Replacements in a nanobody against a DUF2283 domain-containing protein

The target was a DUF2283 domain-containing protein.

Target sequence: MAQPVKVWFDPEADFLEVTFSDAPGYMRETDNDAVMERVDTEGNVIGFSILQVSALAKDKPLLAQLVGT

Starting nanobody, numbered sequentially along the chain: EVQLVESGGGLVKPGGSLRLSCAASGFTVSDYLMAWFRQAPGKEREFVSAIFPGGRTIYADSVKGRFTISRDNAKNSLYLQMNSLRAEDTAVYYCAALGVPYDGSGSIPPRAYWGQGTLVTVSS

Co-folded model of the target and the binder:
């Protein structure tokens, strides 16, 4: 079965959001200035976001990999 | 209803200072990634600065050391102190709220909220 991944890109803000779950949650800082996690009320990571995402792709395409099994 | 209203723009000489304000309603500024963007005539909108929910700040290289982002949670407002202004800082400045939660209602995907902008002109 495929694991659903929702991807939203806001070109005006250069802001990428990727979610693995529609659960209610909040944004949490990471060690990276550009990257935040989205976590549910139990602390499980249910997504992430990237500010200025186009800067990360200037040398090569951005790649995403679904993690199975 | 979410609203963001910028103010404080104006005409200033090179080397001058200006403080922009953004009054937010319909949400709590400390819950979101709050940011300033700017758009000069004929150019694409570009990132200026952001403040994270936890208070960490980031800046575009072009403004680092000259601009300071801050917020006042009691007034539910975002600020940008601009010092040592240059002609290239001339732009419409926009306040934005990023990382808006998707609550599963099915009506609205996550997206940025934007103000209408305030014009800053740096000219002798």
């Amino acid at each position: 079965m495929a694991q659903p991944v929702k991807v939203w890109f806001d070109p005006e803000a250069d802001f990428l959001e990727v979610t693995f779950s529609d659960a209610p949650g909040y944004m949490r800082e990471t060690d990276n200035d550009a990257v935040m996690e989205r976590v549910d009320t139990e602390g499980n990571v249910i997504g992430f976001s990237i500010l200025q995402v186009s800067a990360l792709a200037k040398d090569k395409p951005l790649l995403a990999q679904l993690v199975g099994t | 209803e979410v609203q963001l209203v910028e103010s404080g723009g104006g005409l200033v000489k090179p080397g001058g200072s200006l403080r922009l304000s953004c009054a937010a309603s319909g949400f709590t500024v400390s819950d979101y990634l709050m940011a300033w963007f700017r758009q000069a005539p004929g150019k694409e909108r570009e990132f200026v600065s952001a403040i994270f929910p936890g208070g960490r700040t980031i800046y575009a290289d072009s403004v680092k050391g000259r601009f300071t982002i801050s917020r006042d949670n009691a007034k539910n407002s975002l600020y940008l102190q601009m010092n040592s202004l240059r002609a290239e800082d001339t732009a419409v400045y926009y306040c934005a709220a990023l990382g808006v939660p998707y609550d599963g209602s099915g009506s609205i995907p996550p997206r940025a909220y934007w103000g209408q902008g305030t014009l800053v002109t740096v000219s002798s």

All structures were computer models, and the effects on binding were predicted from them rather than measured.

1. The first variant combined G54N/V100R. In CDR2, the backbone of G54 had hydrogen-bonded to target E29, while V100 in CDR3 had no steady partner. The modelled interface improved, making this variant the incumbent, the design on which further replacements were built. In a shifted pose, N54 lay against target M27, and R100 contacted target E17 and formed a salt bridge with D22. These acidic neighbours may have offset the like charge of target R38, although the two replacements were not separated here.

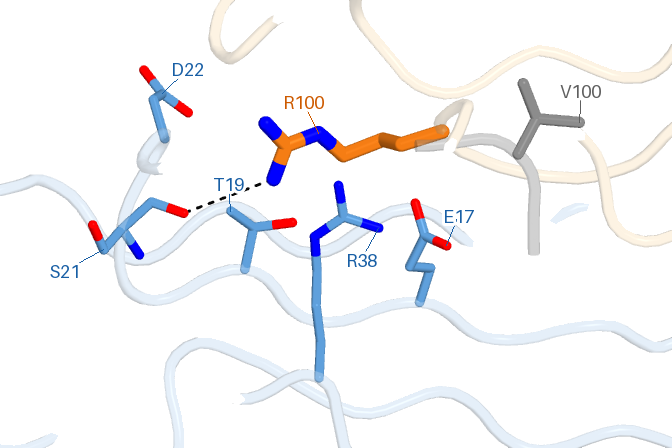
V100R, with the old side chain gray, the new one orange, and target residues including E17, D22 and R38 blue. These views use one predicted model apiece and draw its polar contacts as dashes; the text follows the consensus of the predictions, so the two can differ.

2. L33F enlarged a CDR1 residue that had rested on target F15 and L51. The variant ranked worse. The ring also reached target M27, M36 and S49, but binder N54 lost target M27 and binder I58 lost target L51, suggesting that the added bulk displaced neighbouring contacts.

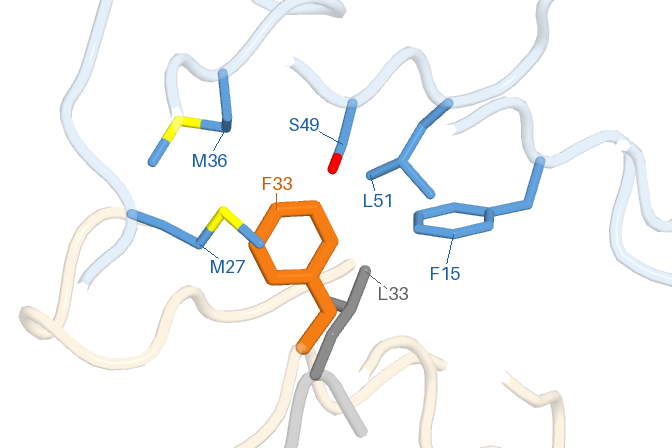
L33F among target F15, M27, M36, S49 and L51.

3. R100W replaced the arginine that had engaged target E17 and D22. Binding was predicted to be weaker. Tryptophan lay against target E17, T19 and R38 in an altered pose, without the salt bridge or the backbone hydrogen bond. Aromatic packing was apparently a poor substitute for a flexible cation near acidic residues.

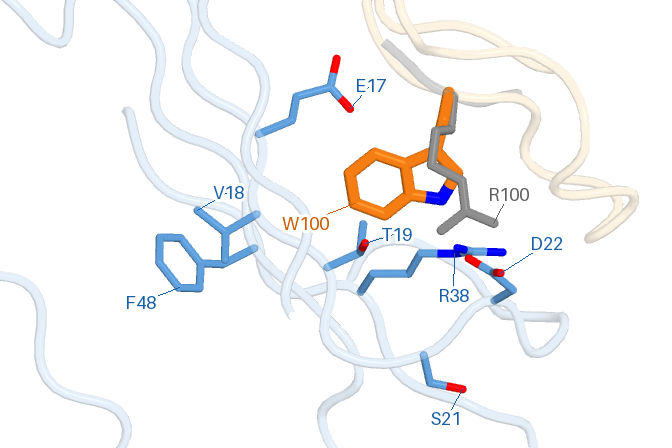
R100W beside target E17, T19, D22 and R38.

4. G106P put proline at a CDR3 position that had only grazed target D22. The ranking was essentially unchanged, and the incumbent stayed. Proline brushed target D22 and P24, and binder S107 gained a backbone hydrogen bond to target D22. The site was probably too peripheral to matter much.

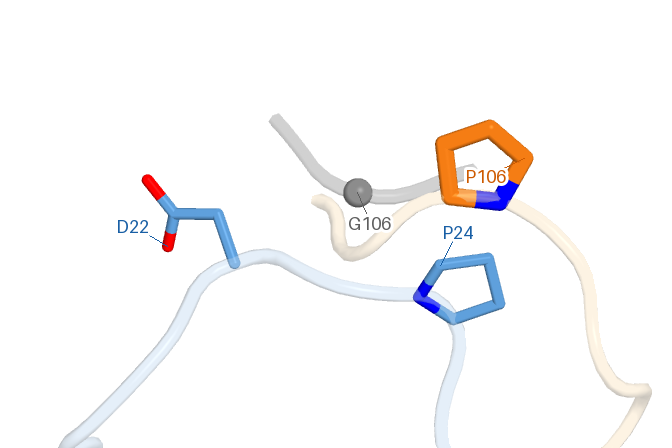
G106P near target D22 and P24.

5. N54S shortened the CDR2 side chain that had leaned on target M27. The modelled interface deteriorated. Serine hydrogen-bonded to target E29, but the pose moved, separating binder L33 from target F15 and binder I58 from target L51. The new contacts seemingly did not repay the lost packing.

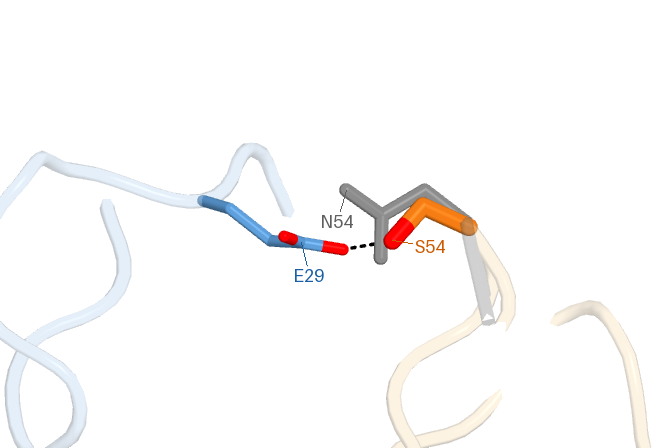
N54S beside target E29, with the old binder laid onto the new pose.

6. F52W enlarged a CDR2 ring that had touched target M36. This variant was predicted to bind more tightly and became the incumbent. Tryptophan spread across target A34, M36 and S49 and hydrogen-bonded to the backbone of target D33. The indole probably suited this site because it joins a broad nonpolar face to a hydrogen-bond donor, which phenylalanine's ring lacks.

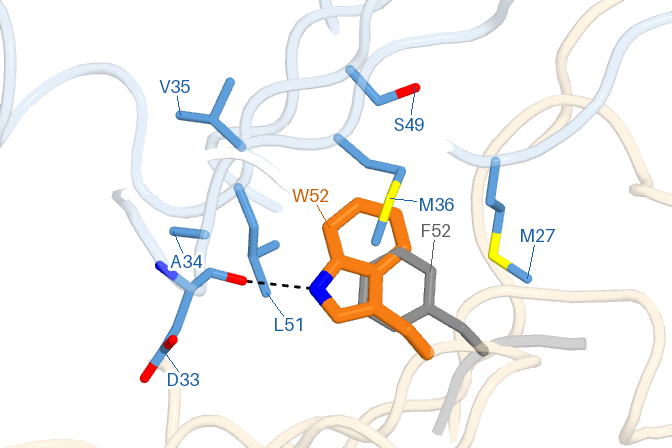
F52W with target D33, A34, M36 and S49.

7. I58H changed a CDR2 residue that had sat against target D33 and A34. The modelled interface improved, and the replacement was carried forward. Histidine kept that packing, reached target L51 and hydrogen-bonded to target D33 and Q52. A polar ring seemed a better match for these polar loop residues, even though binder R56 lost its salt bridge to target D33.

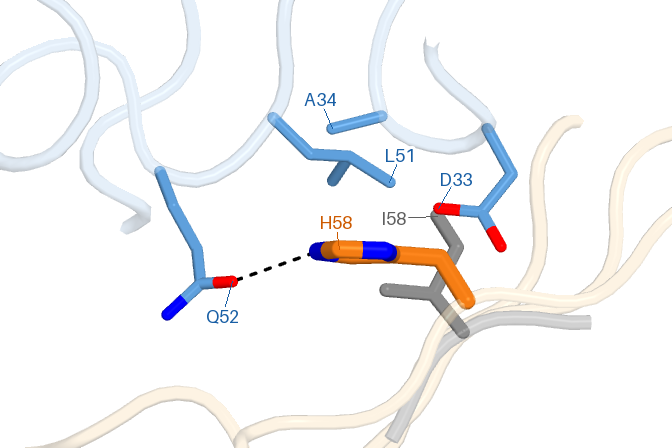
I58H with target D33, A34, L51 and Q52.

8. Y102E put an acid in place of the CDR3 tyrosine that had covered target Y26, M27 and R38. It ranked worse than the incumbent. Glutamate still met target Y26 and M27 and made hydrogen bonds involving backbone atoms, but neither packed against target R38 nor formed a salt bridge with it. The large ring was probably worth more than the opposite charge.

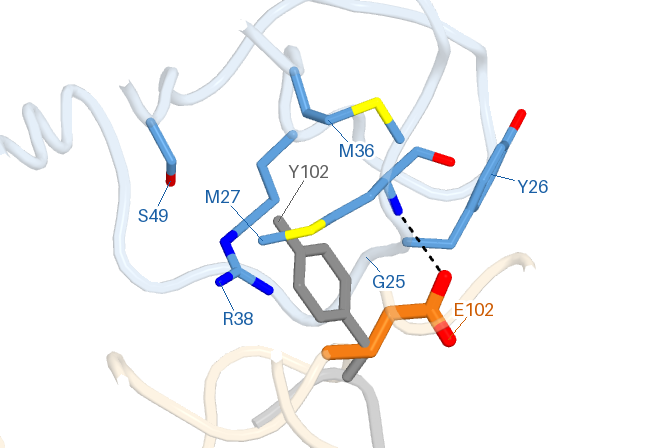
Y102E beside target Y26, M27 and R38.

9. Y102H exchanged the same tyrosine, with its contacts to target Y26, M27 and R38, for a smaller ring. Predicted binding weakened. Histidine made the same contacts as glutamate and likewise gave up the packing against target R38, suggesting that a ring needed tyrosine's reach to be useful here.

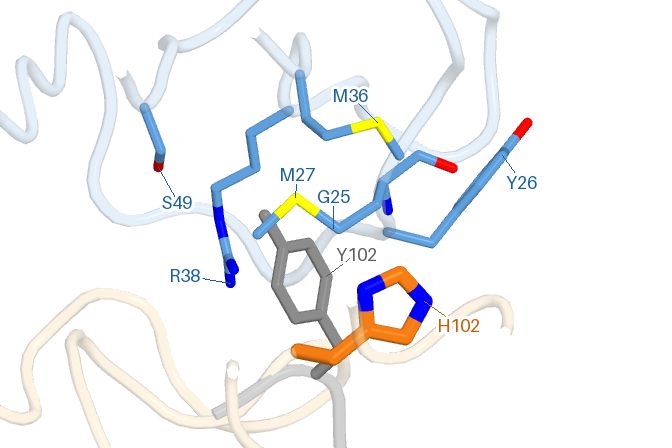
Y102H beside target Y26, M27 and R38.

10. P110Y/A112L enlarged two CDR3 residues that had both rested on target W8. The modelled interface deteriorated. Y110 stayed on that tryptophan, whereas L112 lay against target D10 instead. Losing proline's rigidity or placing leucine beside an acid could have been responsible, but neither was tested alone.

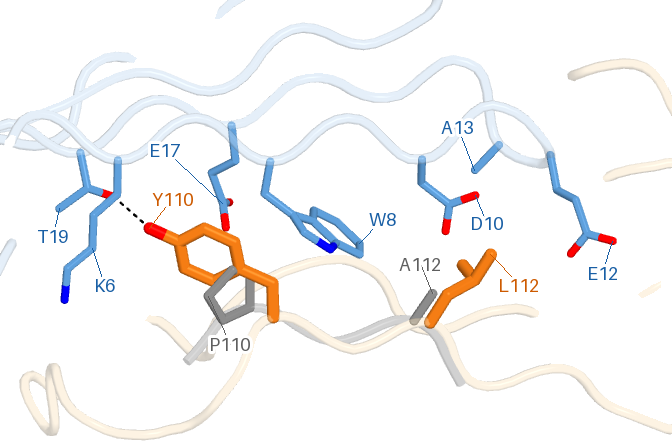
P110Y/A112L near target W8 and D10.

11. R111Q removed the charge from a CDR3 residue that had only skimmed target W8. The variant ranked about level with the incumbent and was not kept. Glutamine made equally slight contact, so this side chain probably contributed little.

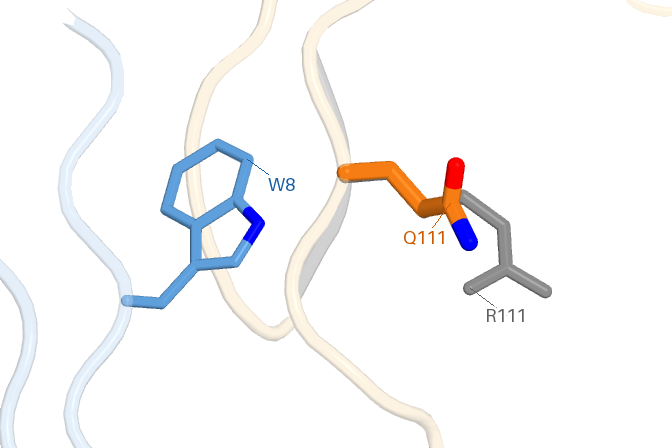
R111Q near target W8.

12. L98K/R111G altered CDR3 at L98, which had nestled against target A13 and F15, and at R111, on the fringe of target W8. The pair was predicted to bind more weakly. Lysine retained target F15 and formed a salt bridge with D10 but lost A13, while G111 remained marginal. Putting a charge on a nonpolar patch may have been costly, though glycine could also have loosened the loop.

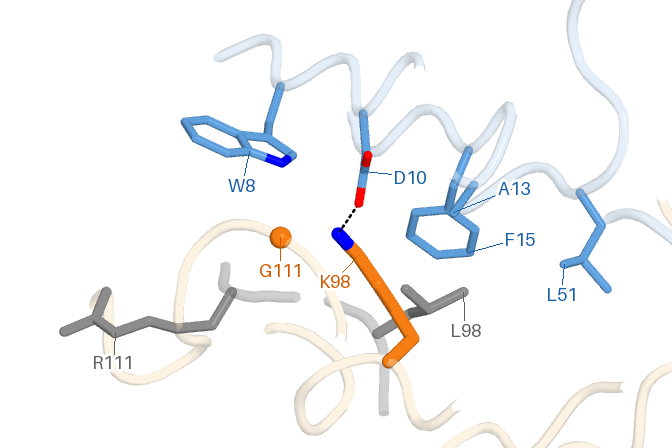
L98K/R111G with target W8, D10, A13 and F15.

13. W52I/R111Y replaced the same peripheral arginine along with the tryptophan that had spanned target V35, M36, S49 and L51 and bonded to the D33 backbone. This variant ranked far worse. Isoleucine reached only target M27 and M36, Y111 had no steady partner, and binder H58 lost its hydrogen bond to target D33. Removal of the indole was the likelier cause, although a share for Y111 could not be excluded.

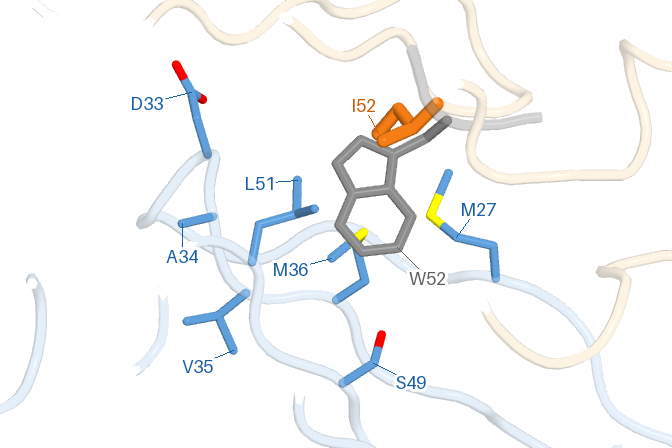
W52I with target M27, D33, M36, S49 and L51.

14. G99S added a side chain where CDR3 had passed lightly over target W8, F15 and E17. The modelled interface deteriorated. Serine touched target F15 and hydrogen-bonded to E17, but binder R100 lost its own hold on that glutamate. Even a small side chain appeared to disturb the neighbouring residue.

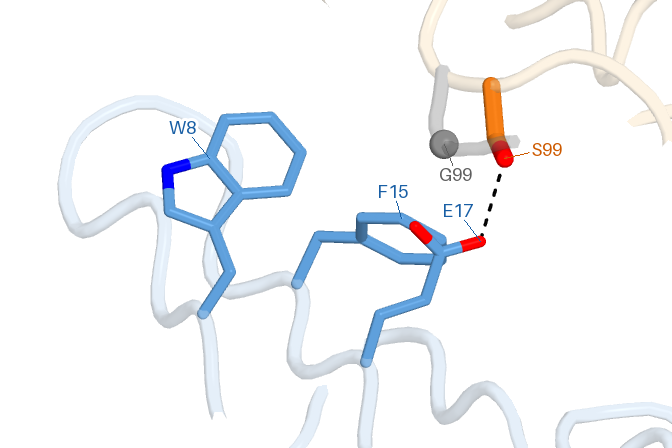
G99S near target W8, F15 and E17.

15. W52Q substituted an amide for the indole that had bonded to target D33 and covered V35, M36, S49 and L51. Weaker binding was predicted. Glutamine preserved the hydrogen bond but packed only against target M27 and M36, implying that tryptophan's broad surface mattered beyond its role as a donor.

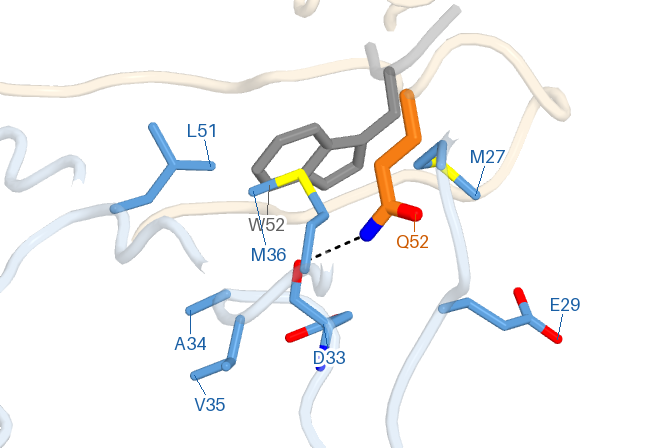
W52Q with target M27, D33, V35, M36 and L51.

16. P101L/Y102D changed adjacent CDR3 residues: the P101 backbone had hydrogen-bonded to target R38, and Y102 had lain across target Y26, M27 and R38. The combination ranked worse. Leucine found no lasting contact, and aspartate only grazed target G25, Y26 and M27. A less rigid loop, the missing ring or both may have released this segment.

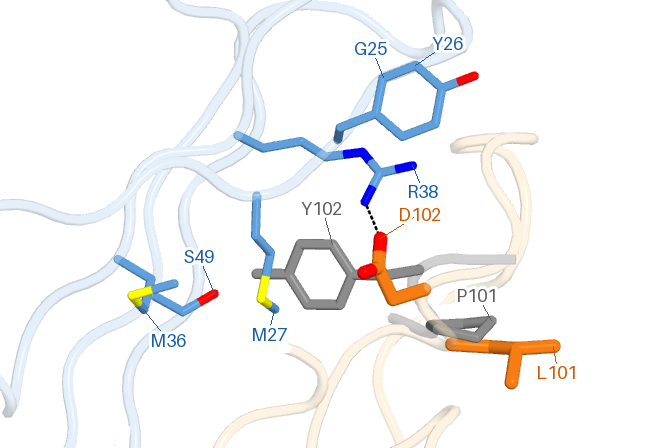
P101L/Y102D near target G25, Y26, M27 and R38.

17. G99Y placed a large ring where glycine had lightly touched target W8, F15 and E17. The variant was predicted to bind more weakly. Tyrosine pressed against target F15, E17 and M27, while binder R100 lost its backbone hydrogen bonds to target E17 and R38. As with serine, a side chain here seemed to unseat the loop.

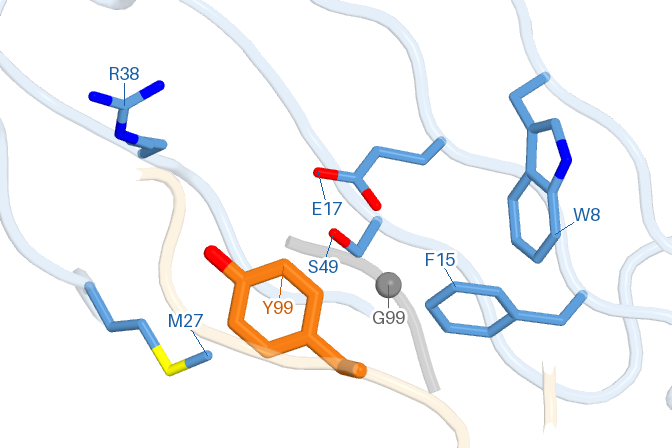
G99Y with target F15, E17, M27 and R38.

18. R100Y replaced an arginine that, in this incumbent, had held target E17 and R38 through packing and backbone hydrogen bonds. The modelled interface deteriorated. Tyrosine kept target E17 and added T19 but lost R38. Like tryptophan, it probably fitted this partly acidic surface less well than a flexible, positively charged chain.

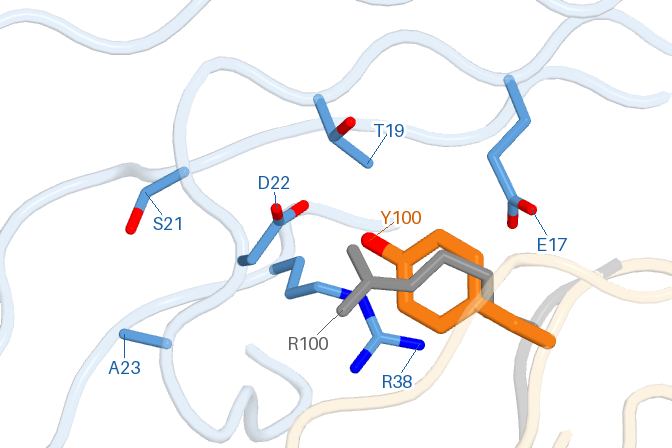
R100Y beside target E17, T19 and R38.

19. R100N shortened and neutralized the same residue, which had stretched along target E17 and R38. The variant ranked worse. Asparagine retained the backbone hydrogen bonds and bonded to target E17 through its side chain, but the packing disappeared. Hydrogen bonding alone apparently could not replace arginine's length and charge.

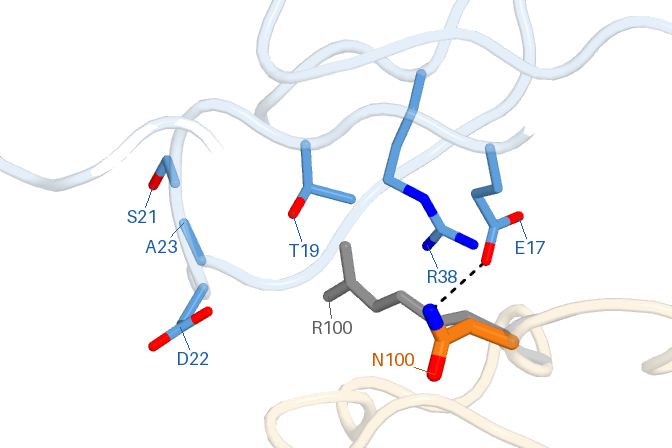
R100N beside target E17, D22 and R38.

The best design was variant 7, carrying F52W/G54N/I58H/V100R. It ranked far better than the start, and its interface was predicted with moderate confidence.

Final sequence: EVQLVESGGGLVKPGGSLRLSCAASGFTVSDYLMAWFRQAPGKEREFVSAIWPNGRTHYADSVKGRFTISRDNAKNSLYLQMNSLRAEDTAVYYCAALGRPYDGSGSIPPRAYWGQGTLVTVSS

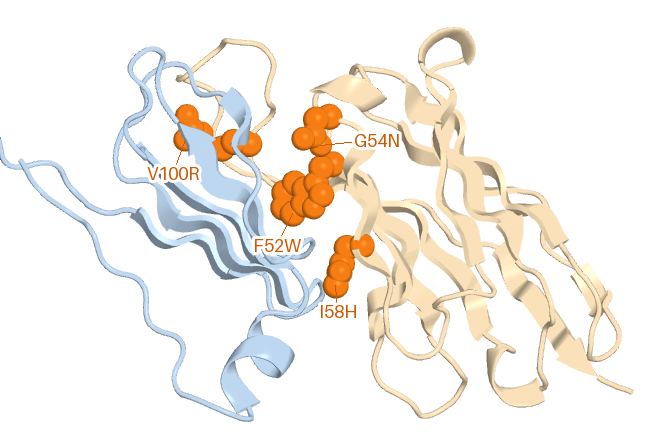
The whole final complex, with the target pale blue, the binder pale orange and the side chains that differ from the start as orange spheres.

Against this target, the predictions favor an interface carried mainly by CDR2 and CDR3. In CDR2, they favor a broad aromatic donor, W52, over target M36 and L51 and the D33 backbone, and a polar ring, H58, by target D33 and Q52. Binder N54 is preferred to serine beside target M27. In CDR3, they favor glycine at 99, a long cation at 100 along target E17, and a large aromatic at 102 across target Y26, M27 and R38. Paired replacements give less certain support for keeping nonpolar L98, rigid P101 and compact P110 and A112, while binder positions 106 and 111 appear tolerant. The predictions disfavor extra bulk at binder position 33, side chains at 99, smaller residues at 52 or 102, and new polar contacts gained at the expense of existing packing.